The starting design was a 112-residue nanobody (VHH) set against a mostly loop-built surface of a bacterial cupin type-2 domain-containing protein.

Target: MIRKVSLCDTPADHRRGGTINLLLSPRSVGATSGFMGVGRLEPGEYVIEHYHPYSEEFVYVVEGELHVRAESQELTLRADDSLLIPVGVRHRFENRGDVPARVVFHNGPLAPRPDLGHVDVEEPLTEGPPPQVGGPVRETGGVR

Starting design: EVQLVESGGGLVQAGGSLRLSCVASGITVEDSPLAWYRQPPGNERDWVATIFLERTNYADSVKGRFTVSRDNAKNTLYLQMNSLEPEDTATYYCWDPVNDIWGQGTLVTVSS

The predicted pose of the binder on its target:
Amino acid sequence: MIRKVSLCDTPADHRRGGTINLLLSPRSVGATSGFMGVGRLEPGEYVIEHYHPYSEEFVYVVEGELHVRAESQELTLRADDSLLIPVGVRHRFENRGDVPARVVFHNGPLAPRPDLGHVDVEEPLTEGPPPQVGGPVRETGGVR
Amino acid sequence: EVQLVESGGGLVQAGGSLRLSCVASGITVEDSPLAWYRQPPGNERDWVATIFLERTNYADSVKGRFTVSRDNAKNTLYLQMNSLEPEDTATYYCWDPVNDIWGQGTLVTVSS
């Protein structure tokens, strides 16, 4: 059965910066190959530097602009630009523009456990558990 | 208990080739994401290449010249470096991003 997930029905996460909603994942829809979400950064907001030990990250900018630092490389994505961030590559996102930035991200393959999918390099902006962005989920079928 | 040991560095003339080795213990290279980094003299450590399963990615500065591979029977990761340039002079490290373990590094010097 195919299920729709609407942004407004998902929890927002602010702990690493901006507003991040994980939409499609092992937990929400039983995804097996990756996860997908959206991010919103107000002007001046950023997502702290991090990396994904197991996953590539595909980024598409829907609106606004997104400054990306990936290791020693820096570039700016604007609406309709996309980028691949390879496995293990440290990266940081920032909205250096004057309007909100909206991005779609997809990461795959999944880490073997939820807690292995994301490693912060900077201190988190707020306290909280690490992002749970890997799979598989060992417990039966619940959406969290 | 994870250890990574690099070897194969040395002095080579511009245009030459070297193959670096990273022997792993405590992990299985076949099943693990691994990366090569380098640190030029007086500079920060910088990403070179990543391998996980059948996926490899390279920094633009080395694309087409460097190739990552592995020998699962020897539990060893390789970096084949061709068409070396003086700007490739650096200490090269392998890295286990899952455990955040680095090797000791192996120095590559490319003379003009």
């Amino acid at each position: 059965m195919i299920r729709k997930v609407s942004l407004c029905d998902t929890p927002a996460d602010h702990r690493r910066g901006g507003t991040i909603n994980l939409l499609l994942s092992p937990r929400s829809v039983g995804a097996t190959s990756g996860f997908m979400g959206v991010g919103r950064l107000e002007p001046g907001e950023y997502v702290i530097e991090h990396y994904h030990p197991y996953s590539e990250e595909f980024v598409y900018v829907v609106e606004g602009e997104l400054h990306v630092r990936a290791e020693s490389q820096e570039l700016t994505l604007r609406a309709d630009d996309s980028l691949l961030i390879p496995v293990g590559v440290r990266h940081r996102f920032e909205n250096r523009g004057d309007v909100p930035a909206r991005v779609v991200f997809h990461n795959g393959p999944l880490a073997p456990r939820p807690d292995l999918g994301h490693v912060d390099v900077e201190e988190p902006l707020t306290e909280g558990p690490p992002p749970q962005v890997g799979g598989p989920v060992r417990e039966t079928g619940g959406v969290r | 208990e994870v250890q990574l040991v690099e070897s194969g560095g040395g002095l080579v003339q511009a245009g030459g080739s070297l193959r670096l080795s990273c022997v792993a213990s405590g992990i299985t290279v076949e099943d693990s994401p691994l990366a090569w980094y380098r640190q030029p003299p007086g500079n920060e450590r910088d990403w070179v290449a990543t391998i996980f399963l059948e996926r490899t990615n390279y920094a633009d500065s080395v694309k087409g010249r460097f190739t990552v591979s592995r020998d699962n029977a020897k539990n060893t990761l390789y970096l084949q470096m061709n068409s070396l340039e003086p700007e490739d002079t650096a200490t090269y490290y392998c890295w286990d991003p899952v455990n955040d373990i680095w090797g000791q590094g192996t120095l590559v010097t490319v003379s003009s």

Every structure and binding outcome described here was computed, and none was measured. Numbering is sequential along each chain, not by an antibody scheme, and residues belong to the binder unless marked as the target's.

In the framework, Y37 and D46 hydrogen-bonded to target E71 and S72 respectively, and W47 lay against target E71, P86 and V89. P33 in CDR1 rested on target P53 and Y54. In CDR2, T50 hydrogen-bonded to the backbone of target V87, with F52, R55 and N57 also at the interface. CDR3 reached target Y51, P53, Y54 and G88 through W95, P97 and V98.

The first variant combined R55->W and P97->R, and predicted affinity decreased. R55 had formed a salt bridge with target E56, while P97 had touched target P53 and made a backbone hydrogen bond to target Y51. The variant could not be placed reliably, so neither mutation could be singled out.

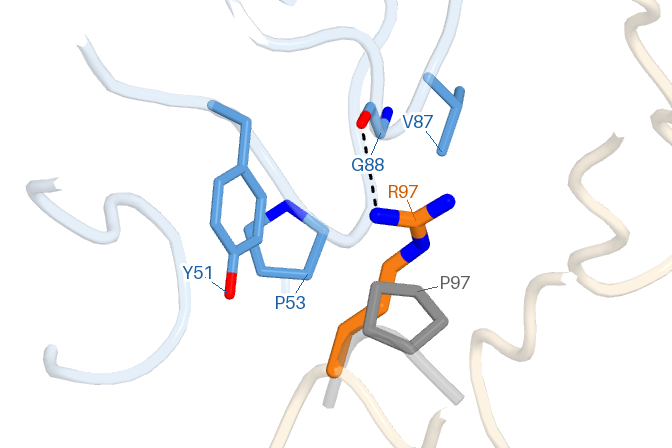
P97->R near target Y51 and P53, with the old side chain in gray, the new one in orange and target residues in blue. Each close-up shows one of several predicted models, with close polar atoms joined by dashes; the text goes by what most predictions agree on, which may be fewer bonds.

Together, F52->Y and N57->W increased predicted affinity, and this variant became the working design. Y52 stayed against target Y54 but lost target P109. Where N57 had touched only target P86, W57 also covered target V87 and hydrogen-bonded to target E56. An indole, with its broad face and NH donor, plausibly suits a nonpolar patch beside a carboxylate, though the gain belonged to the pair.

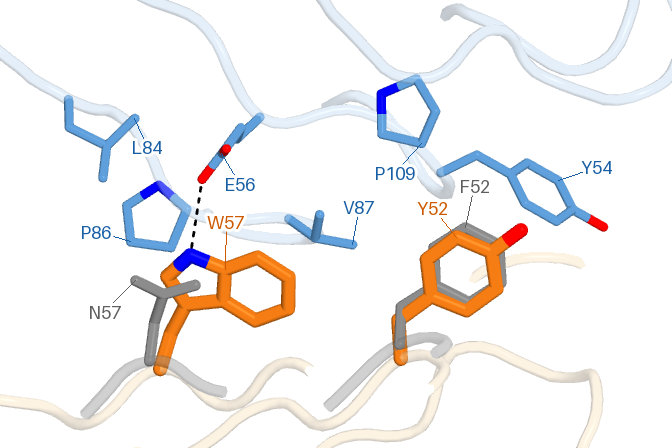
N57->W and F52->Y with target Y54, E56, P86 and V87.

W95->I in CDR3 caused a large decrease in predicted affinity. The tryptophan had lain against target Y51 and G88, and without it no dependable binding mode emerged. A short, branched side chain probably could not span the same space.

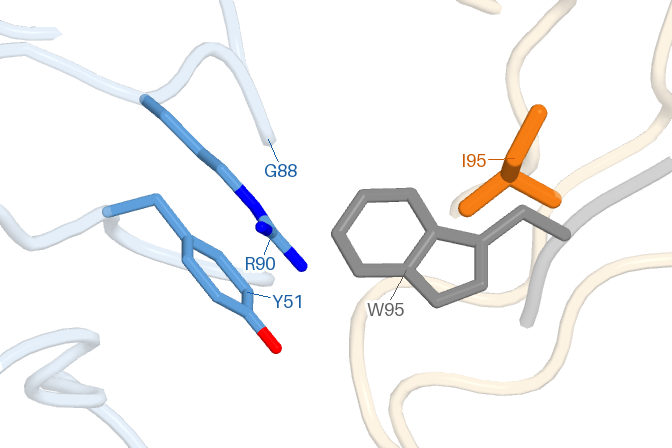
W95->I beside target Y51, G88 and R90.

Y52->W left predicted affinity essentially unchanged. The larger ring still touched target Y54, and it added a hydrogen bond to that residue's backbone and a contact with target V87. These additions brought no evident benefit, and Y52 stayed.

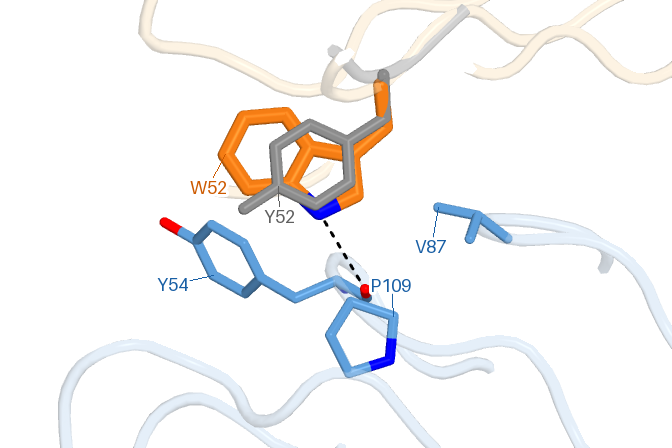
Y52->W with target Y54, V87 and P109.

With W95->Y, predicted affinity decreased. The tyrosine traded packing against target Y51 and G88 for a hydrogen bond to target R90. Elsewhere, R55 left target P109, and D46 moved away from the like charge of target E71. The new bond apparently did not repay the lost packing.

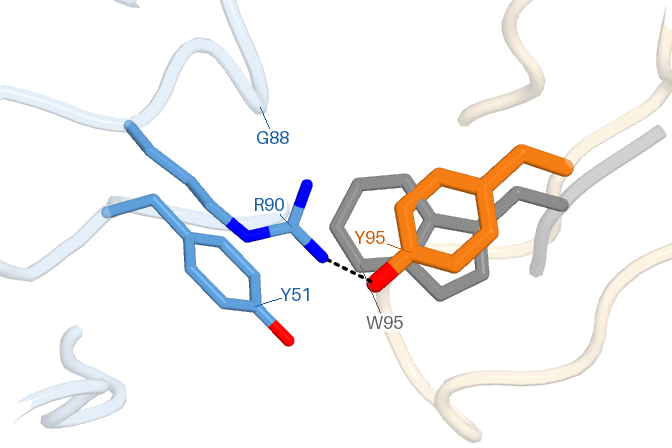
W95->Y near target Y51, G88 and R90.

Pairing W57->N with V98->I decreased predicted affinity sharply and left the binder's position uncertain. W57 had engaged target E56, P86 and V87, and V98 had touched target Y54. Loss of the indole was a plausible cause, but the two effects were not separated.

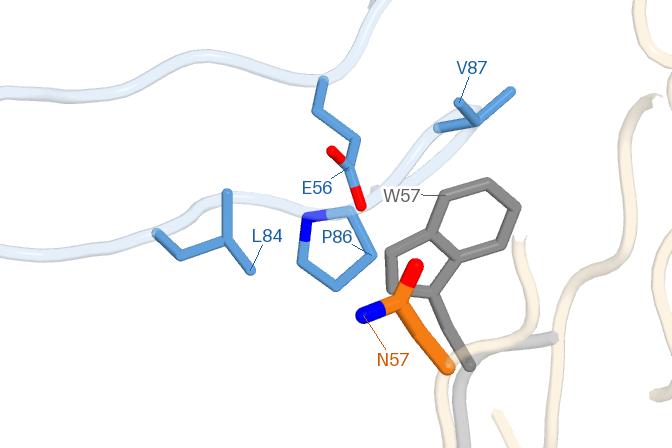
W57->N beside target E56, P86 and V87.

R55->N and P97->L gave an increase in predicted affinity, and both were carried forward. R55, by then touching only target P109, gave way to an asparagine with no lasting contact. L97 kept the backbone bond to target Y51 and the contact with target P53, and extended to target V87 and G88. Y37 also gained a hydrogen bond to the backbone of target G88. Leucine may have filled this nonpolar stretch better, although neither mutation was tried alone.

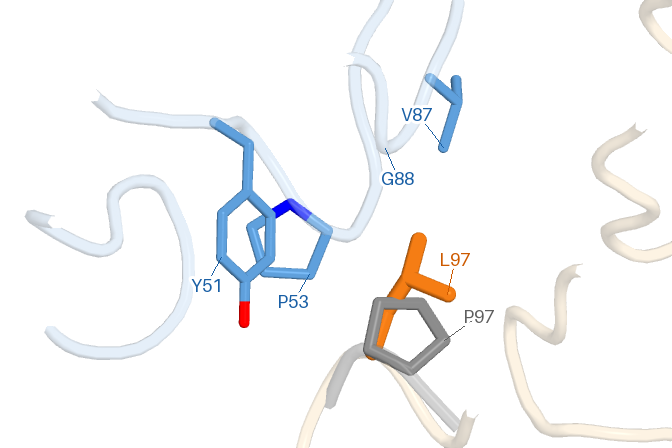
P97->L among target Y51, P53, V87 and G88.

For L53->Y with L97->T, predicted affinity decreased steeply. L53 in CDR2 had made no consistent contact, whereas L97 had reached both the target Y51 loop and the target V87 loop. No reliable complex was obtained. A small polar residue at 97, added bulk at 53, or both could have been responsible.

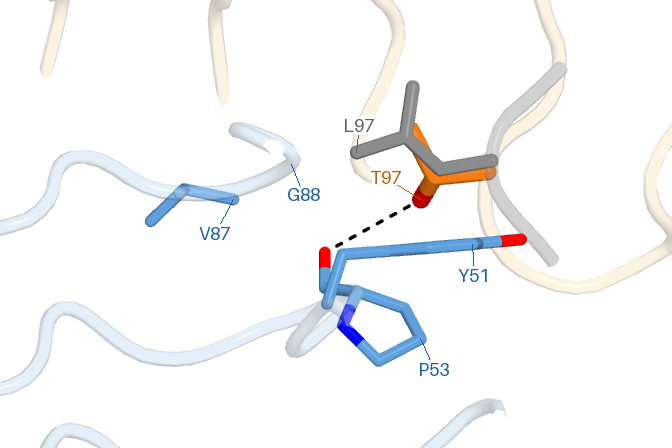
L97->T with target Y51, P53, V87 and G88.

W95->Y was tried again, now alongside N55 and L97, and predicted affinity increased. Here W95 had touched only target Y51, and Y95 hydrogen-bonded to both target Y51 and R90, while L97 lost its contact with target V87. With less packing to give up and a second partner for its hydroxyl, tyrosine seemed to make a better trade than before. Y95 joined the working design.

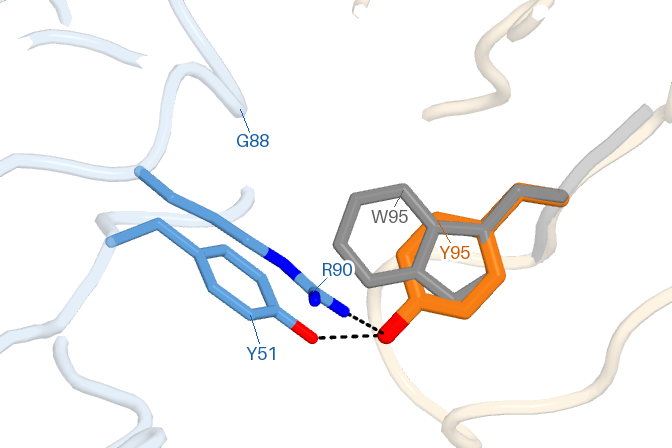
W95->Y shown with target Y51, G88 and R90.

A variant carrying G26->N and Y52->W showed decreased predicted affinity. Position 26 in CDR1 had no stable contact in either form, and position 52 stayed against target Y54. The contacts did not explain the loss.

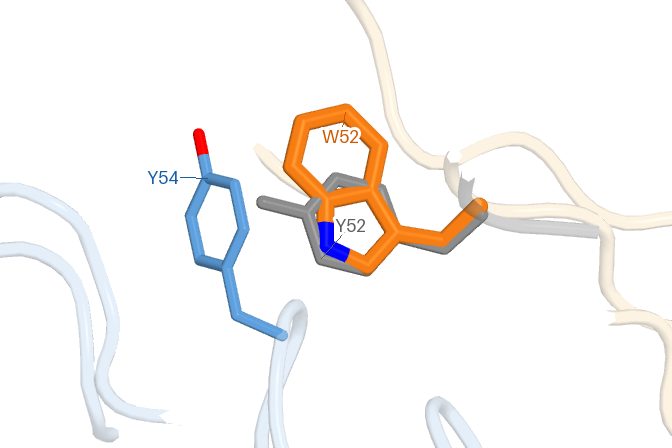
Y52->W next to target Y54.

N99->D in CDR3 made no appreciable difference to predicted affinity. N99 had lacked a regular partner, but D99 formed a salt bridge with target R144, which also met S32, D96 and V98. That arginine ends the target chain and may be too mobile and exposed to reward such pairing. The mutation was not kept.

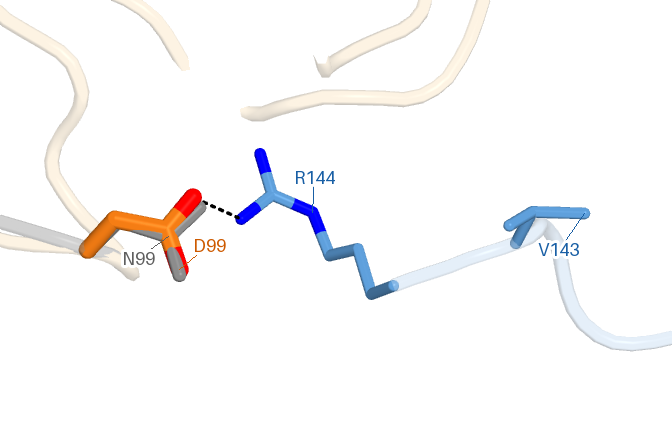
N99->D near target V143 and R144.

Predicted affinity decreased with V98->Q. Like valine, glutamine rested against target Y54, and it added a hydrogen bond to that residue. Taking an amide out of water may have cost more than the bond returned.

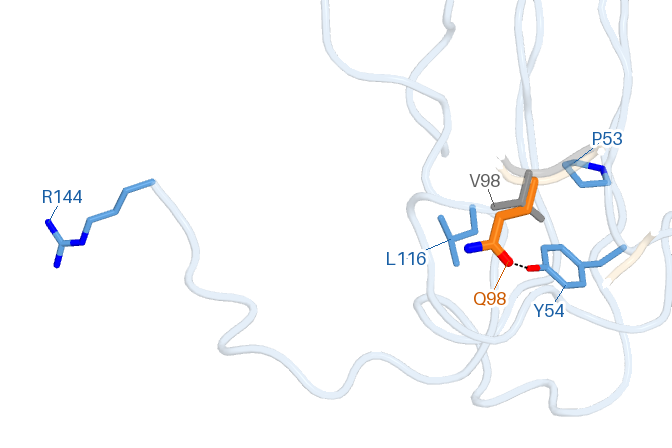
V98->Q with target P53, Y54, L116 and R144.

Y52->L increased predicted affinity and was adopted into the working design. Both side chains touched target Y54, so the contacts alone gave no reason. A smaller aliphatic group may have fitted against that ring more comfortably.

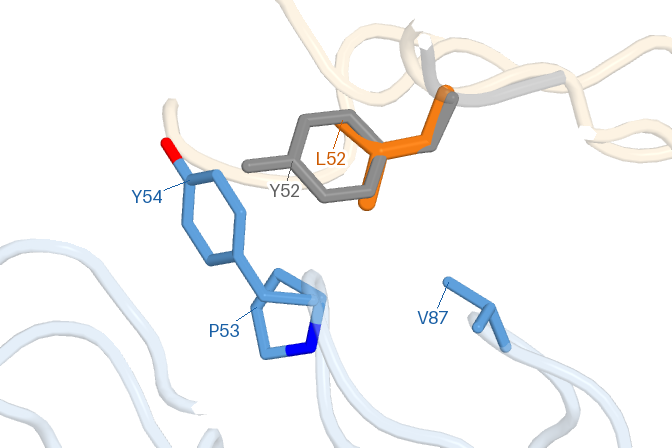
Y52->L beside target P53, Y54 and V87.

L52->F then brought a large decrease in predicted affinity. Target Y54 remained the only partner. Since phenylalanine is also nonpolar, the result suggested that leucine's advantage lay in its size or shape.

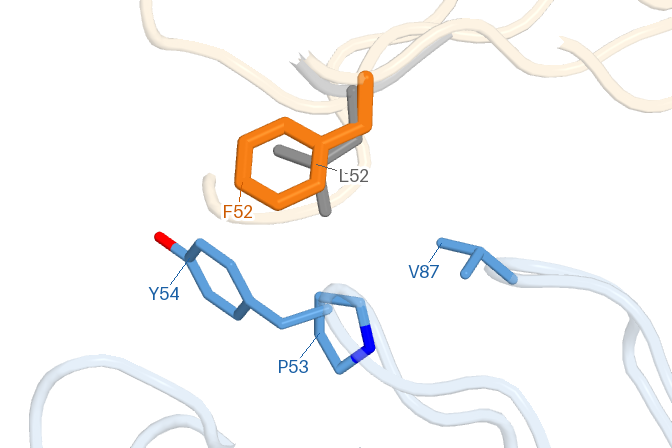
L52->F near target P53, Y54 and V87.

When T50->L was combined with L52->Y, predicted affinity decreased greatly, and the binder had no well-defined placement. T50 had touched target V87 and hydrogen-bonded to its backbone, which a leucine side chain cannot do. The variant also undid the favorable change beside target Y54, so both mutations may have contributed.

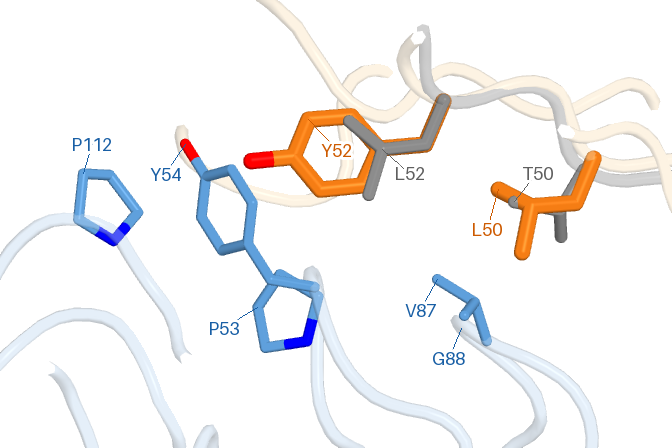
L52->Y and T50->L laid onto the earlier design's pose, near target Y54, V87 and G88.

L52->F with Y95->L decreased predicted affinity heavily. F52 still met target Y54, but L95 lost the hydrogen bonds to target Y51 and R90 and found no replacement. Y37 and D46 gained bonds to the backbone of target G88 and S72 respectively, while D46 came close to the like-charged target E71. Because F52 was already costly alone, the share due to L95 was unclear.

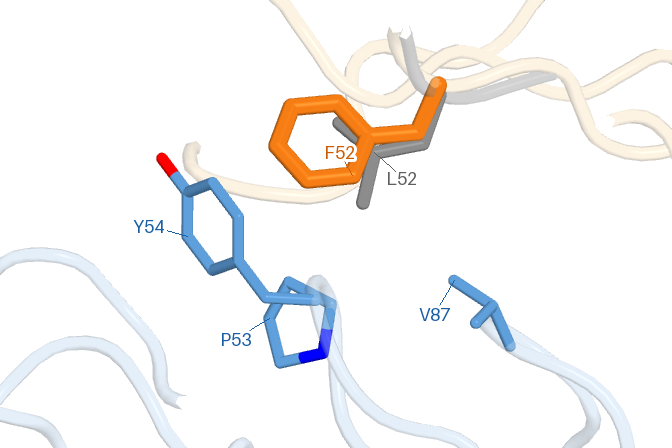
L52->F shown with target P53, Y54 and V87.

On its own, W57->Q produced a large decrease in predicted affinity. Glutamine kept the hydrogen bond to target E56 and the packing against target E56 and P86, but replaced packing against target V87 with a bond to its backbone. This pointed to the indole's broad nonpolar surface as the valuable feature.

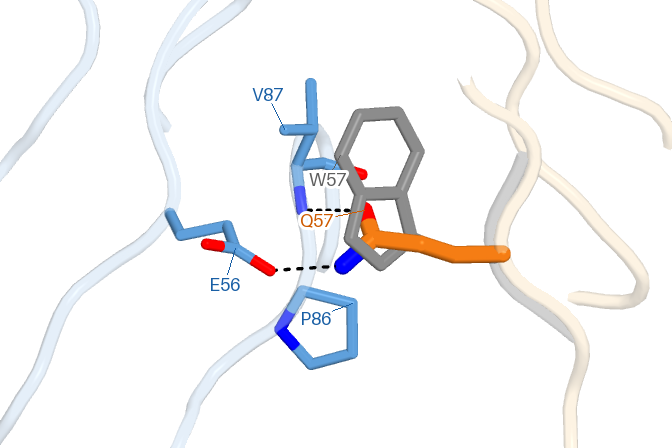
W57->Q beside target E56, P86 and V87.

T50->V with W57->Y sharply decreased predicted affinity. Valine, close to threonine in shape but lacking its hydroxyl, still touched target V87 without the backbone hydrogen bond. Y57 kept the same partners as tryptophan, while W47 lost target P86. The missing bond, the smaller ring or both may have mattered.

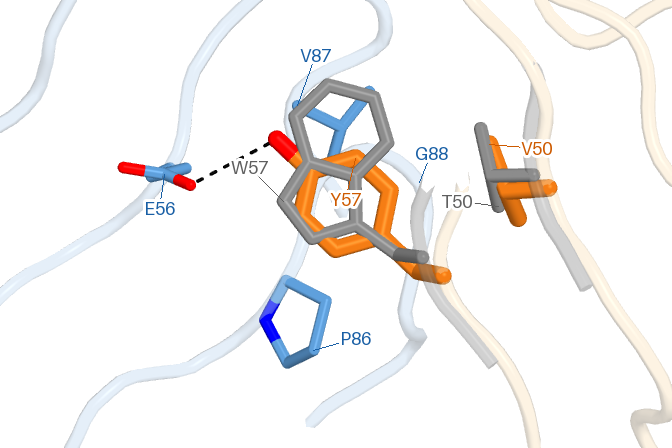
W57->Y and T50->V with target E56, P86, V87 and G88.

The best design overall carried F52->L, R55->N, N57->W, W95->Y and P97->L. Its predicted affinity was far higher than the starting design's, and its interface was modelled with confidence.

Final design: EVQLVESGGGLVQAGGSLRLSCVASGITVEDSPLAWYRQPPGNERDWVATILLENTWYADSVKGRFTVSRDNAKNTLYLQMNSLEPEDTATYYCYDLVNDIWGQGTLVTVSS

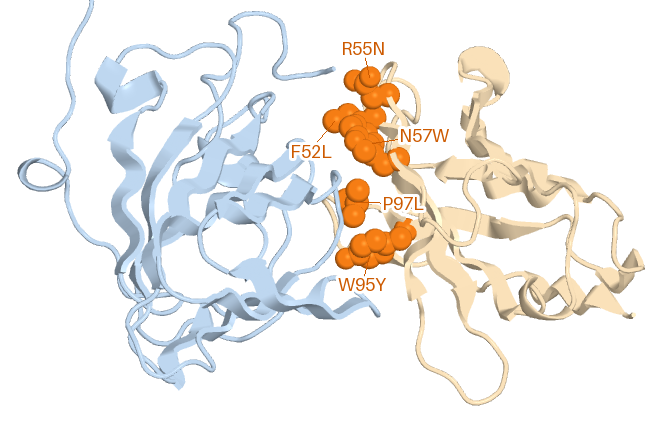
The whole final complex, with the target in pale blue, the binder in pale orange and side chains that differ from the start as orange spheres.

The predictions favored a binder that covered the target loops around Y51 to Y54 and P86 to R90 with well-fitted nonpolar groups and a few specific hydrogen bonds. In CDR2, that meant tryptophan at 57, across target P86 and V87 and bonded to target E56, leucine at 52 against target Y54, and probably threonine at 50 for the backbone of target V87. In CDR3, it meant valine at 98, leucine at 97 (introduced together with N55), and an aromatic residue at 95, with tyrosine preferred once it could bond to both target Y51 and R90. P33, Y37, D46 and W47 completed the interface but were never varied.

The predictions disfavored aromatic rings at 52, aliphatic residues at 95 and glutamine at 57 or 98. Extra hydrogen bonds to target Y54 and salt bridges to the terminal target R144 brought no predicted gain.